# Mutations in a minibinder against a DUF6292 domain-containing protein

The target is a DUF6292 domain-containing protein from Thermomonospora curvata.

Target sequence: MHRSGKSQGYPAPHPDPKVDAFRPYIEKAVTALKEAGLTVIESWMDPCDPIDATIRLGGWALVWDEWDGWRLGVFVSGRQGVRTVLHDTVRFEGGPRLAVVELAQRVRDFTRGSVEQITGAALAEAAVR

Starting binder sequence: GKLSKEQAFEFAISLAGILFLVAGKMDKKSAGYRLVVEGAAALQKNPDQPEKVLYEIIAEFEKRSGSFSSADRARLQRAFDAQLRALKEAQ

Predicted starting complex, target first:
């Protein structure tokens, strides 16, 4: 239960208006992620080419860019003004305008389905022996 | 631990996410995949103390250090480092 921090994890306004134009969409993504039960530590937007944004979820993160949309990966490094480095990425279909509720659902389902699949495969393999 | 119940729940979700990300990049017959499968199973059995599960996975990772390809060892190391940093930030 979060006691305050409705601002926690939301991106600060960006001084470049072309970058800041995407802030409402990124804010909606952060809200949807929090409502899906995911931790959002911080997020930021950068004027890179393409313009992009990072949402840090913990040891993993989402990166959005205006051309290709969303990818999820292991967060290695990054901060406001420094290119985000992800490893072991998975790209989400749906492009840069993917509905934020759908984004959040995919991230959440990703964690549930994957753990169950991995655990099931291990138990089946052990049973064969 | 030092994590609240909510922090532990959120950390468990994050740990599951990272384990899946790296598992998707490894051969299902590899030692790295096996370590991740064991870690996921341990997390499912003790979801209330995910920080302890992480430390146990890392200990096993170090114990088995010679069993991994260089690519999988680097992959696992990055994932564990990322999750350890997240744990530190939560405390």
């Amino acid at each position: 239960m979060h006691r305050s921090g409705k601002s926690q994890g939301y991106p600060a306004p960006h001084p470049d208006p072309k970058v800041d134009a995407f802030r409402p969409y990124i804010e909606k993504a952060v809200t949807a992620l929090k409502e899906a039960g995911l931790t959002v530590i911080e997020s930021w937007m950068d004027p890179c080419d393409p313009i992009d944004a990072t949402i840090r979820l913990g040891g993993w993160a989402l990166v959005w860019d205006e051309w290709d949309g969303w990818r999820l990966g292991v967060f290695v490094s990054g901060r406001q003004g420094v290119r985000t480095v992800l490893h072991d990425t998975v790209r989400f279909e749906g492009g840069p305008r993917l509905a934020v509720v759908e984004l959040a659902q995919r991230v959440r389902d990703f964690t549930r389905g994957s753990v169950e699949q991995i655990t099931g495969a291990a138990l089946a393999e052990a049973a064969v022996r | 631990g030092k994590l609240s119940k909510e922090q532990a729940f959120e950390f468990a979700i994050s740990l599951a996410g990272i384990l899946f990300l790296v598992a998707g990049k490894m051969d299902k017959k590899s030692a790295g995949y096996r370590l991740v499968v064991e870690g996921a199973a341990a997390l499912q059995k003790n979801p209330d103390q995910p920080e302890k599960v992480l430390y146990e996975i890392i200990a096993e990772f170090e114990k088995r250090s010679g069993s991994f390809s260089s690519a999988d060892r680097a992959r696992l190391q990055r994932a564990f480092d990322a999750q350890l940093r997240a744990l530190k930030e939560a405390q």

All structures and effects on binding described here are computed predictions, not laboratory measurements.

## V22L

With V22L in place, predicted binding is far weaker than for the working design, which at this point is the starting sequence. V22, in binder helix 1, grazes target V74 and D88, whereas leucine grazes only D88. So small a change in contacts does not explain the loss.

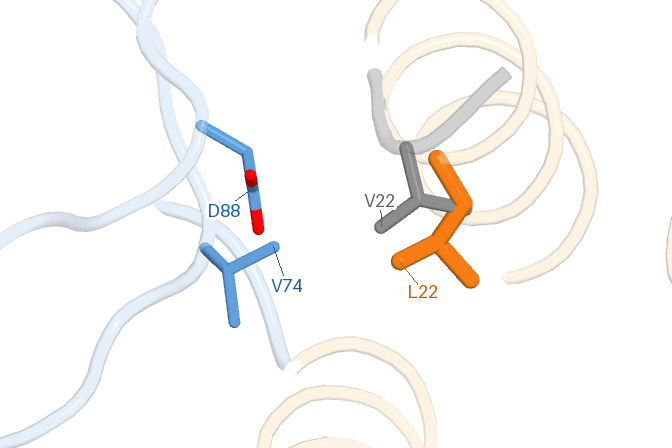
V22L near target V74 and D88, with the old side chain in gray, the new one in orange and target residues in blue. Dashes in these pictures mark polar contacts in a single prediction; the discussion ignores those that don't recur across predictions.

## S14Q

The S14Q mutant's affinity is estimated to be lower than that of the working design. Serine at this helix 1 position forms a hydrogen bond with target W60, while glutamine lies against target G58 instead. The longer side chain may carry its polar group past the partner that serine reaches.

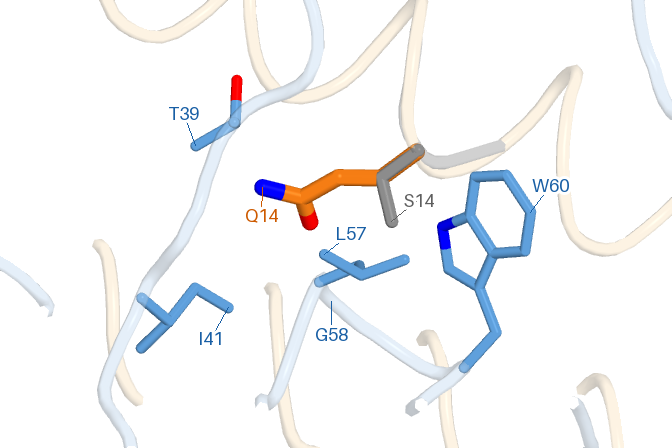
S14Q with target L57, G58 and W60, the old binder superimposed on the new pose.

## L21E

Relative to the working design, L21E is predicted to bind far worse. L21, in helix 1, rests against target G73, V74 and F110, and the mutant cannot be placed reliably on the target. Burying a carboxylate on this nonpolar patch is probably too costly.

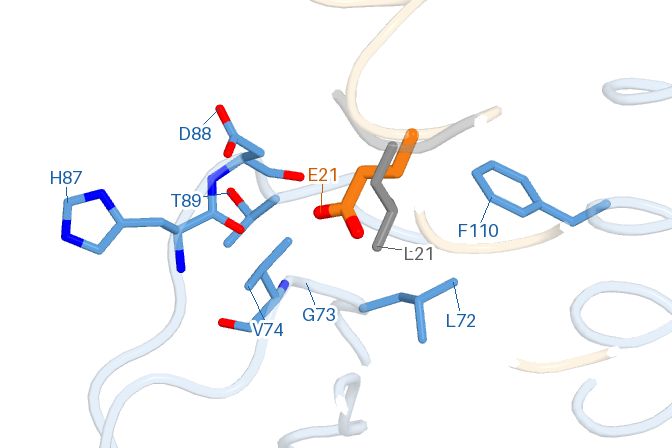
L21E overlaid on the earlier design's pose, near target G73, V74 and F110.

## S14F, A16I and L21Y

Together, S14F, A16I and L21Y greatly weaken predicted binding. All lie in helix 1. F14 exchanges the serine's hydrogen bond for packing against target L38, L57, W60 and T111, and Y21 meets target W60, D88 and F110, bonding to the D88 backbone.

However, the binder shifts: position 16 loses target T111, I13 loses target R108 and T111, and F20 loses target F110. The larger side chains seem to make their contacts at the expense of the helix's overall fit.

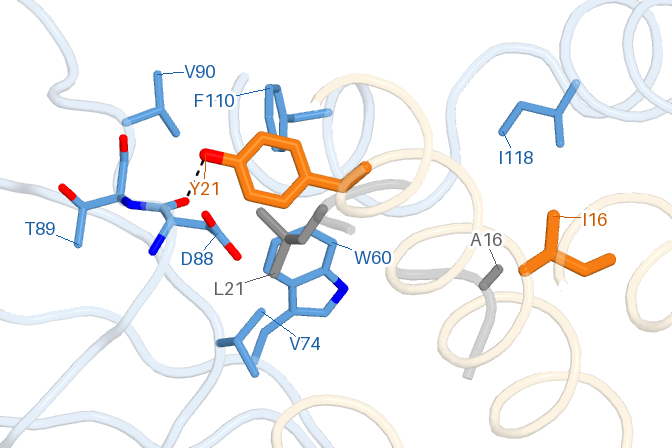
L21Y and A16I with target W60, D88 and F110.

## F9D, S14L and V37T

F9D, S14L and V37T in the binder are expected to lower affinity sharply. In helix 1, D9 gives up the phenylalanine's faint contact with target G37 and R108, and L14 touches target W60 without the hydrogen bond. In helix 2, T37 retains target A122 but loses I118. Both polar and nonpolar losses could contribute, and their shares cannot be separated.

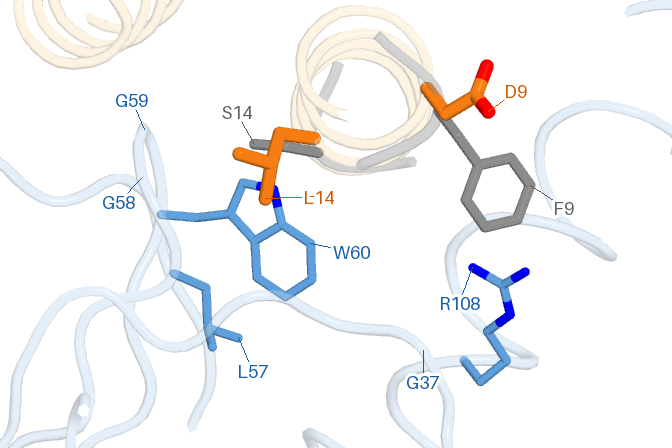
S14L and F9D with target G37, W60 and R108.

## S14D

For S14D, the prediction is weaker affinity. Aspartate forms a hydrogen bond with target W60 just as serine does, so the contacts do not explain the result. One possibility is that the bond fails to repay the cost of stripping water from a charged group.

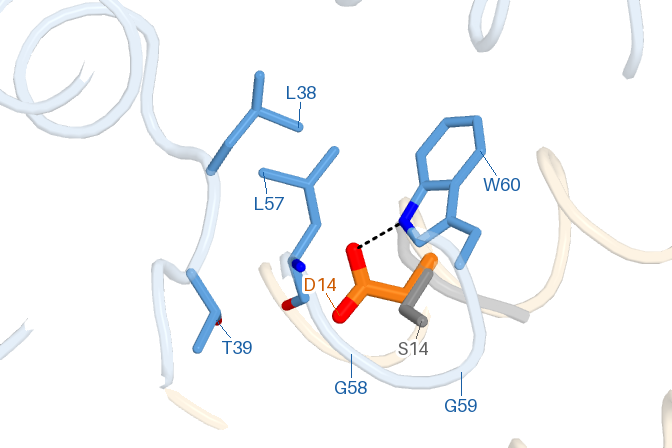
S14D beside target G58, G59 and W60.

## Q83D

With Q83D in place, modelled binding is about the same, and the mutation is not retained. Q83, in helix 4, bonds to the backbone of target G59, while aspartate has no lasting contact. Binder I13 also loses target R108, but binder S14 gains a hydrogen bond to the G59 backbone, which may compensate.

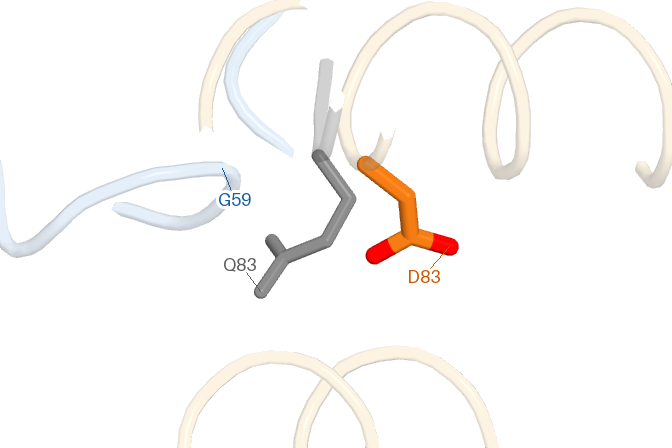
Q83D beside target G59.

## V22W, Y33G and Q83R

The affinity of the mutant carrying V22W, Y33G and Q83R is estimated to be far below that of the working design. Originally, V22 and Y33 only brush the target, Y33 at target I118, while Q83 bonds to target G59. The mutant has no dependable bound arrangement. Since Q83D sheds that bond without evident cost, added bulk or a glycine destabilizing helix 2 is a likelier cause.

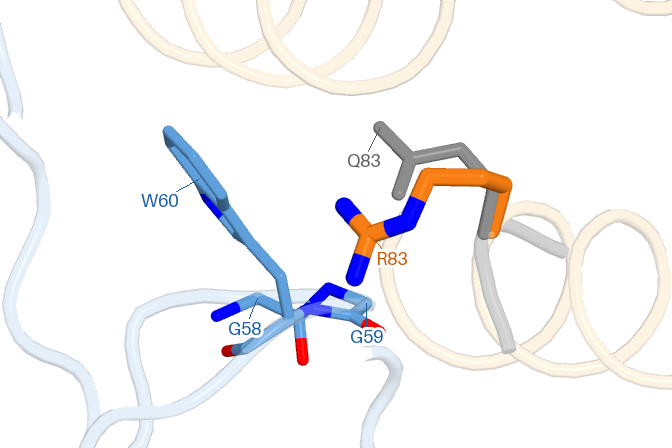
Q83R near target G58, G59 and W60, the mutant overlaid on the earlier design's pose.

## F20G

Relative to the working design, F20G is predicted to bind better, and it is carried forward. F20, in helix 1, presses against target F110 and S114, whereas glycine only skims these and I118. Binder Q44 gains packing against target T119, while binder I13 loosens from target T111. The contacts give no clear explanation, but removing the ring may let the binder settle more comfortably against this helical part of the target.

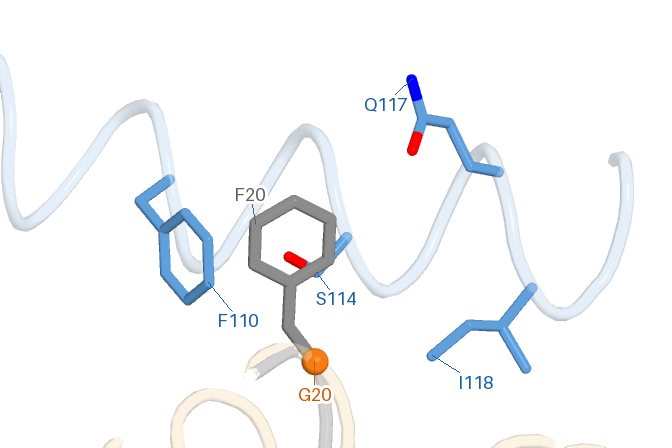
F20G with target F110, S114 and I118.

## F9Q, I18L and L21V

Added to the F20G design, F9Q, I18L and L21V greatly weaken computed binding. Along helix 1, position 9 loses target V128 and R129, and position 18 keeps target G59 but loses W60. L21 in the working design spans target W60, L72, G73, V74, V90 and F110, of which valine retains only W60. Valine is plausibly too short for the site, although this mutant does not isolate its effect.

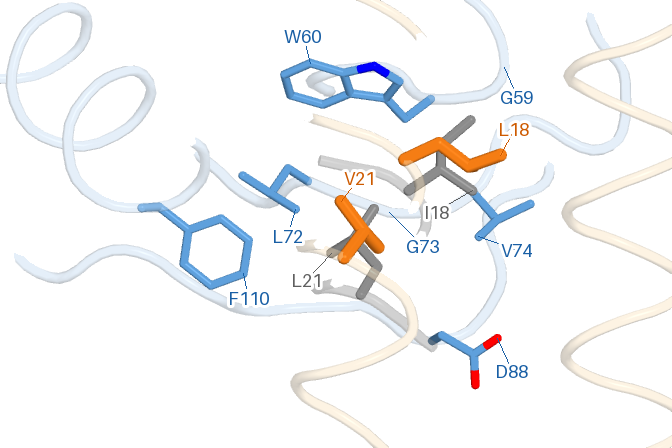
L21V and I18L with target G59, W60, V74 and F110.

## Q44L

Q44L in the binder is expected to lower affinity severely. Q44, in helix 2, lies against target V115, T119 and L123 and forms a hydrogen bond with T119. Leucine keeps only the packing against T119. The binder shifts, making new contacts elsewhere but drawing its L21 away from target L72 and G73. The amide may therefore help to align the whole interface.

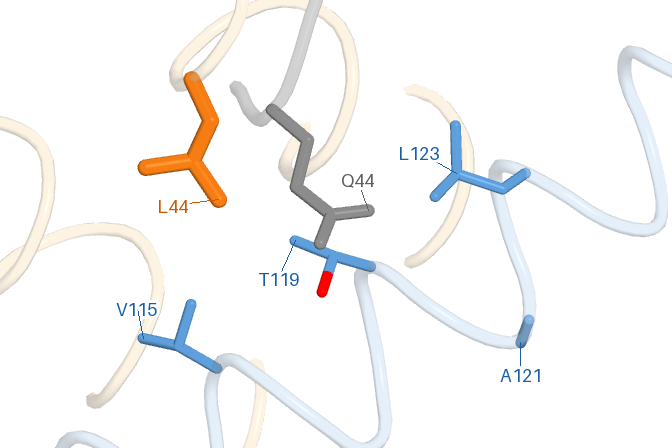
Q44L with target V115, T119 and L123.

## F9A

For F9A, predicted affinity stays essentially as it is, and the working design keeps F9. Alanine abandons the ring's contacts with V128 and R129 at the end of the target chain, which suggests that they contribute little.

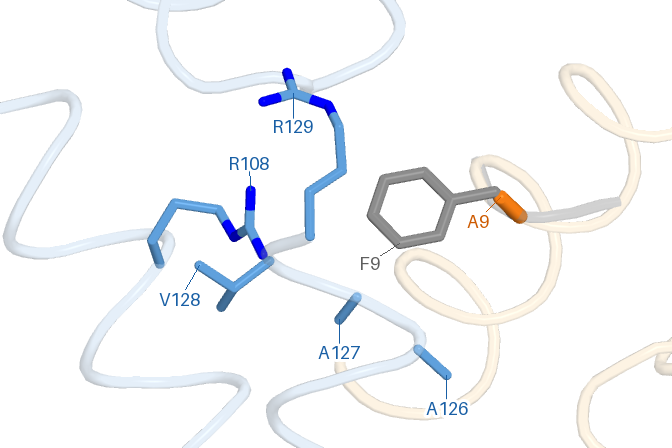
F9A near target R108, V128 and R129.

## I13Y, G17L and A82Y

With I13Y, G17L and A82Y in place, predicted binding is far weaker. In helix 1, I13 and G17 lightly touch the surface around target W60 and T111, while A82 in helix 4 sits against target G59. All the replacements are larger, and no trustworthy pose emerges. Crowding is a reasonable inference, but it cannot be assigned to one position.

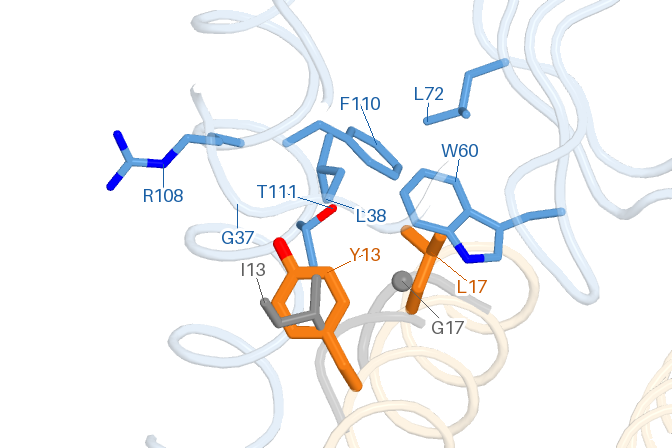
I13Y and G17L with target W60, R108, F110 and T111.

## E10K, L19R and A40I

The mutant combining E10K, L19R and A40I has a much lower estimated affinity than the working design. In helix 1, E10 forms a hydrogen bond with target T39 and L19 grazes target I118, which also supports A40 of helix 2. The mutant's placement is uncertain. Lysine cannot accept a hydrogen bond as glutamate does, and extra charge or bulk near I118 could also interfere.

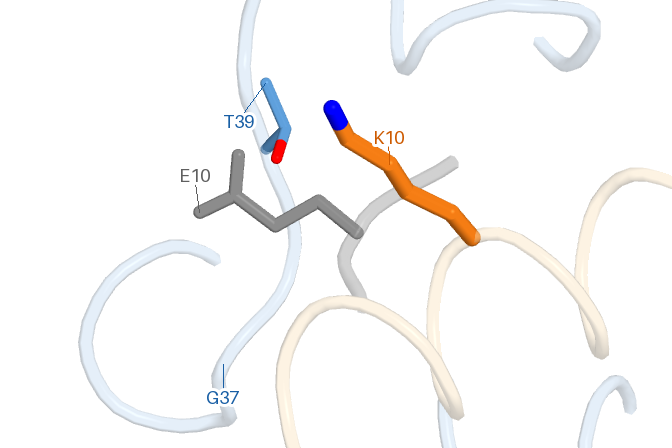
E10K near target G37 and T39.

## S14V, A40G and A79R

Relative to the working design, the combination of S14V, A40G and A79R is predicted to bind far worse. No reliable complex emerges, so only the old contacts offer clues. Valine lacks the hydroxyl that bonds to target W60, and glycine lacks the methyl that meets target I118. Arginine adds a long, charged chain where helix 4 just reaches target V74. Any of these could be responsible.

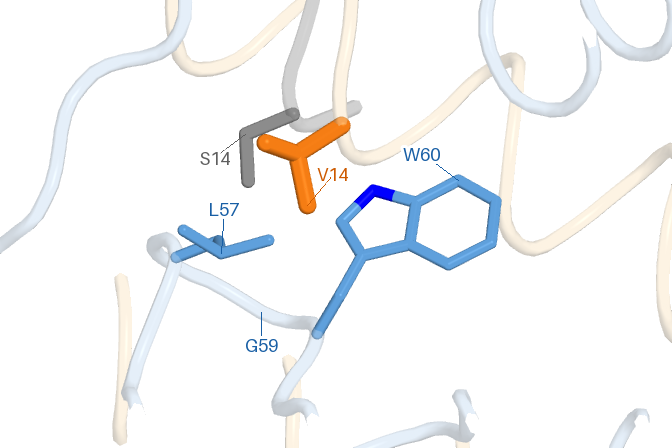
S14V with target L57, G59 and W60.

## G17T, R85Q and A86Y

Together, G17T, R85Q and A86Y strengthen predicted binding, and all enter the working design. In helix 1, T17 fits against target W60, F110 and T111, which glycine scarcely reaches. In helix 4, Y86 keeps the alanine's contact with target G58 and extends to I41, while Q85 loses the arginine's hydrogen bond to the target F75 backbone.

Binder I13 regains target T111 and binder S14 bonds to the target G59 backbone, while binder S14, I18 and L21 no longer pack against W60. Threonine and tyrosine may fill available space, though no mutation can be credited individually.

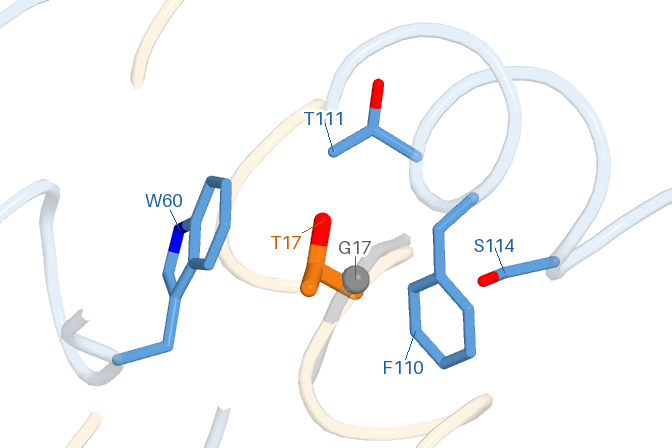
G17T with target W60, F110 and T111.

## The final design

The best design carries G17T, F20G, R85Q and A86Y. It is predicted to bind far better than the starting binder, and its interface is modelled with confidence.

Final binder sequence: GKLSKEQAFEFAISLATILGLVAGKMDKKSAGYRLVVEGAAALQKNPDQPEKVLYEIIAEFEKRSGSFSSADRARLQRAFDAQLQYLKEAQ

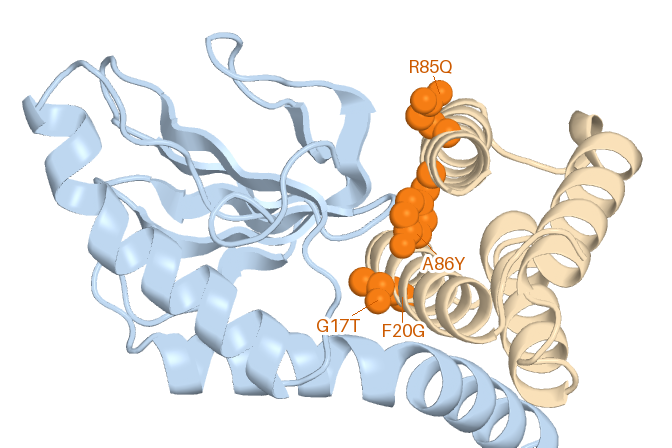
The final complex, with the target in pale blue, the binder in pale orange and side chains that differ from the start as orange spheres.

## What this target wants from a binder

The predictions favor a closely fitted helix 1. Leucine at binder position 21 covers target L72, G73, V74 and F110, and glycine is preferred to phenylalanine at 20. Small, neutral serine suits position 14, and valine is preferred to leucine at 22. Threonine at 17 and tyrosine at 86 are supported as a combination with R85Q.

In helix 2, the predictions favor glutamine at 44, bonded to target T119, while nonpolar V37 and A40 meet target I118. The final model also retains polar links from binder E10, K25, R75, R78 and E89 to target T39, T89, D88, H87 and R56, respectively, although none is tested alone. The contacts of binder F9 and Q83 appear dispensable.

The predictions disfavor a negative charge at binder position 14 or 21, glutamine at 14 and leucine in place of the amide at 44. Bulky residues at 13, 14 and 17, and valine or tyrosine at 21, also look unfavorable, although that evidence comes only from combined mutations.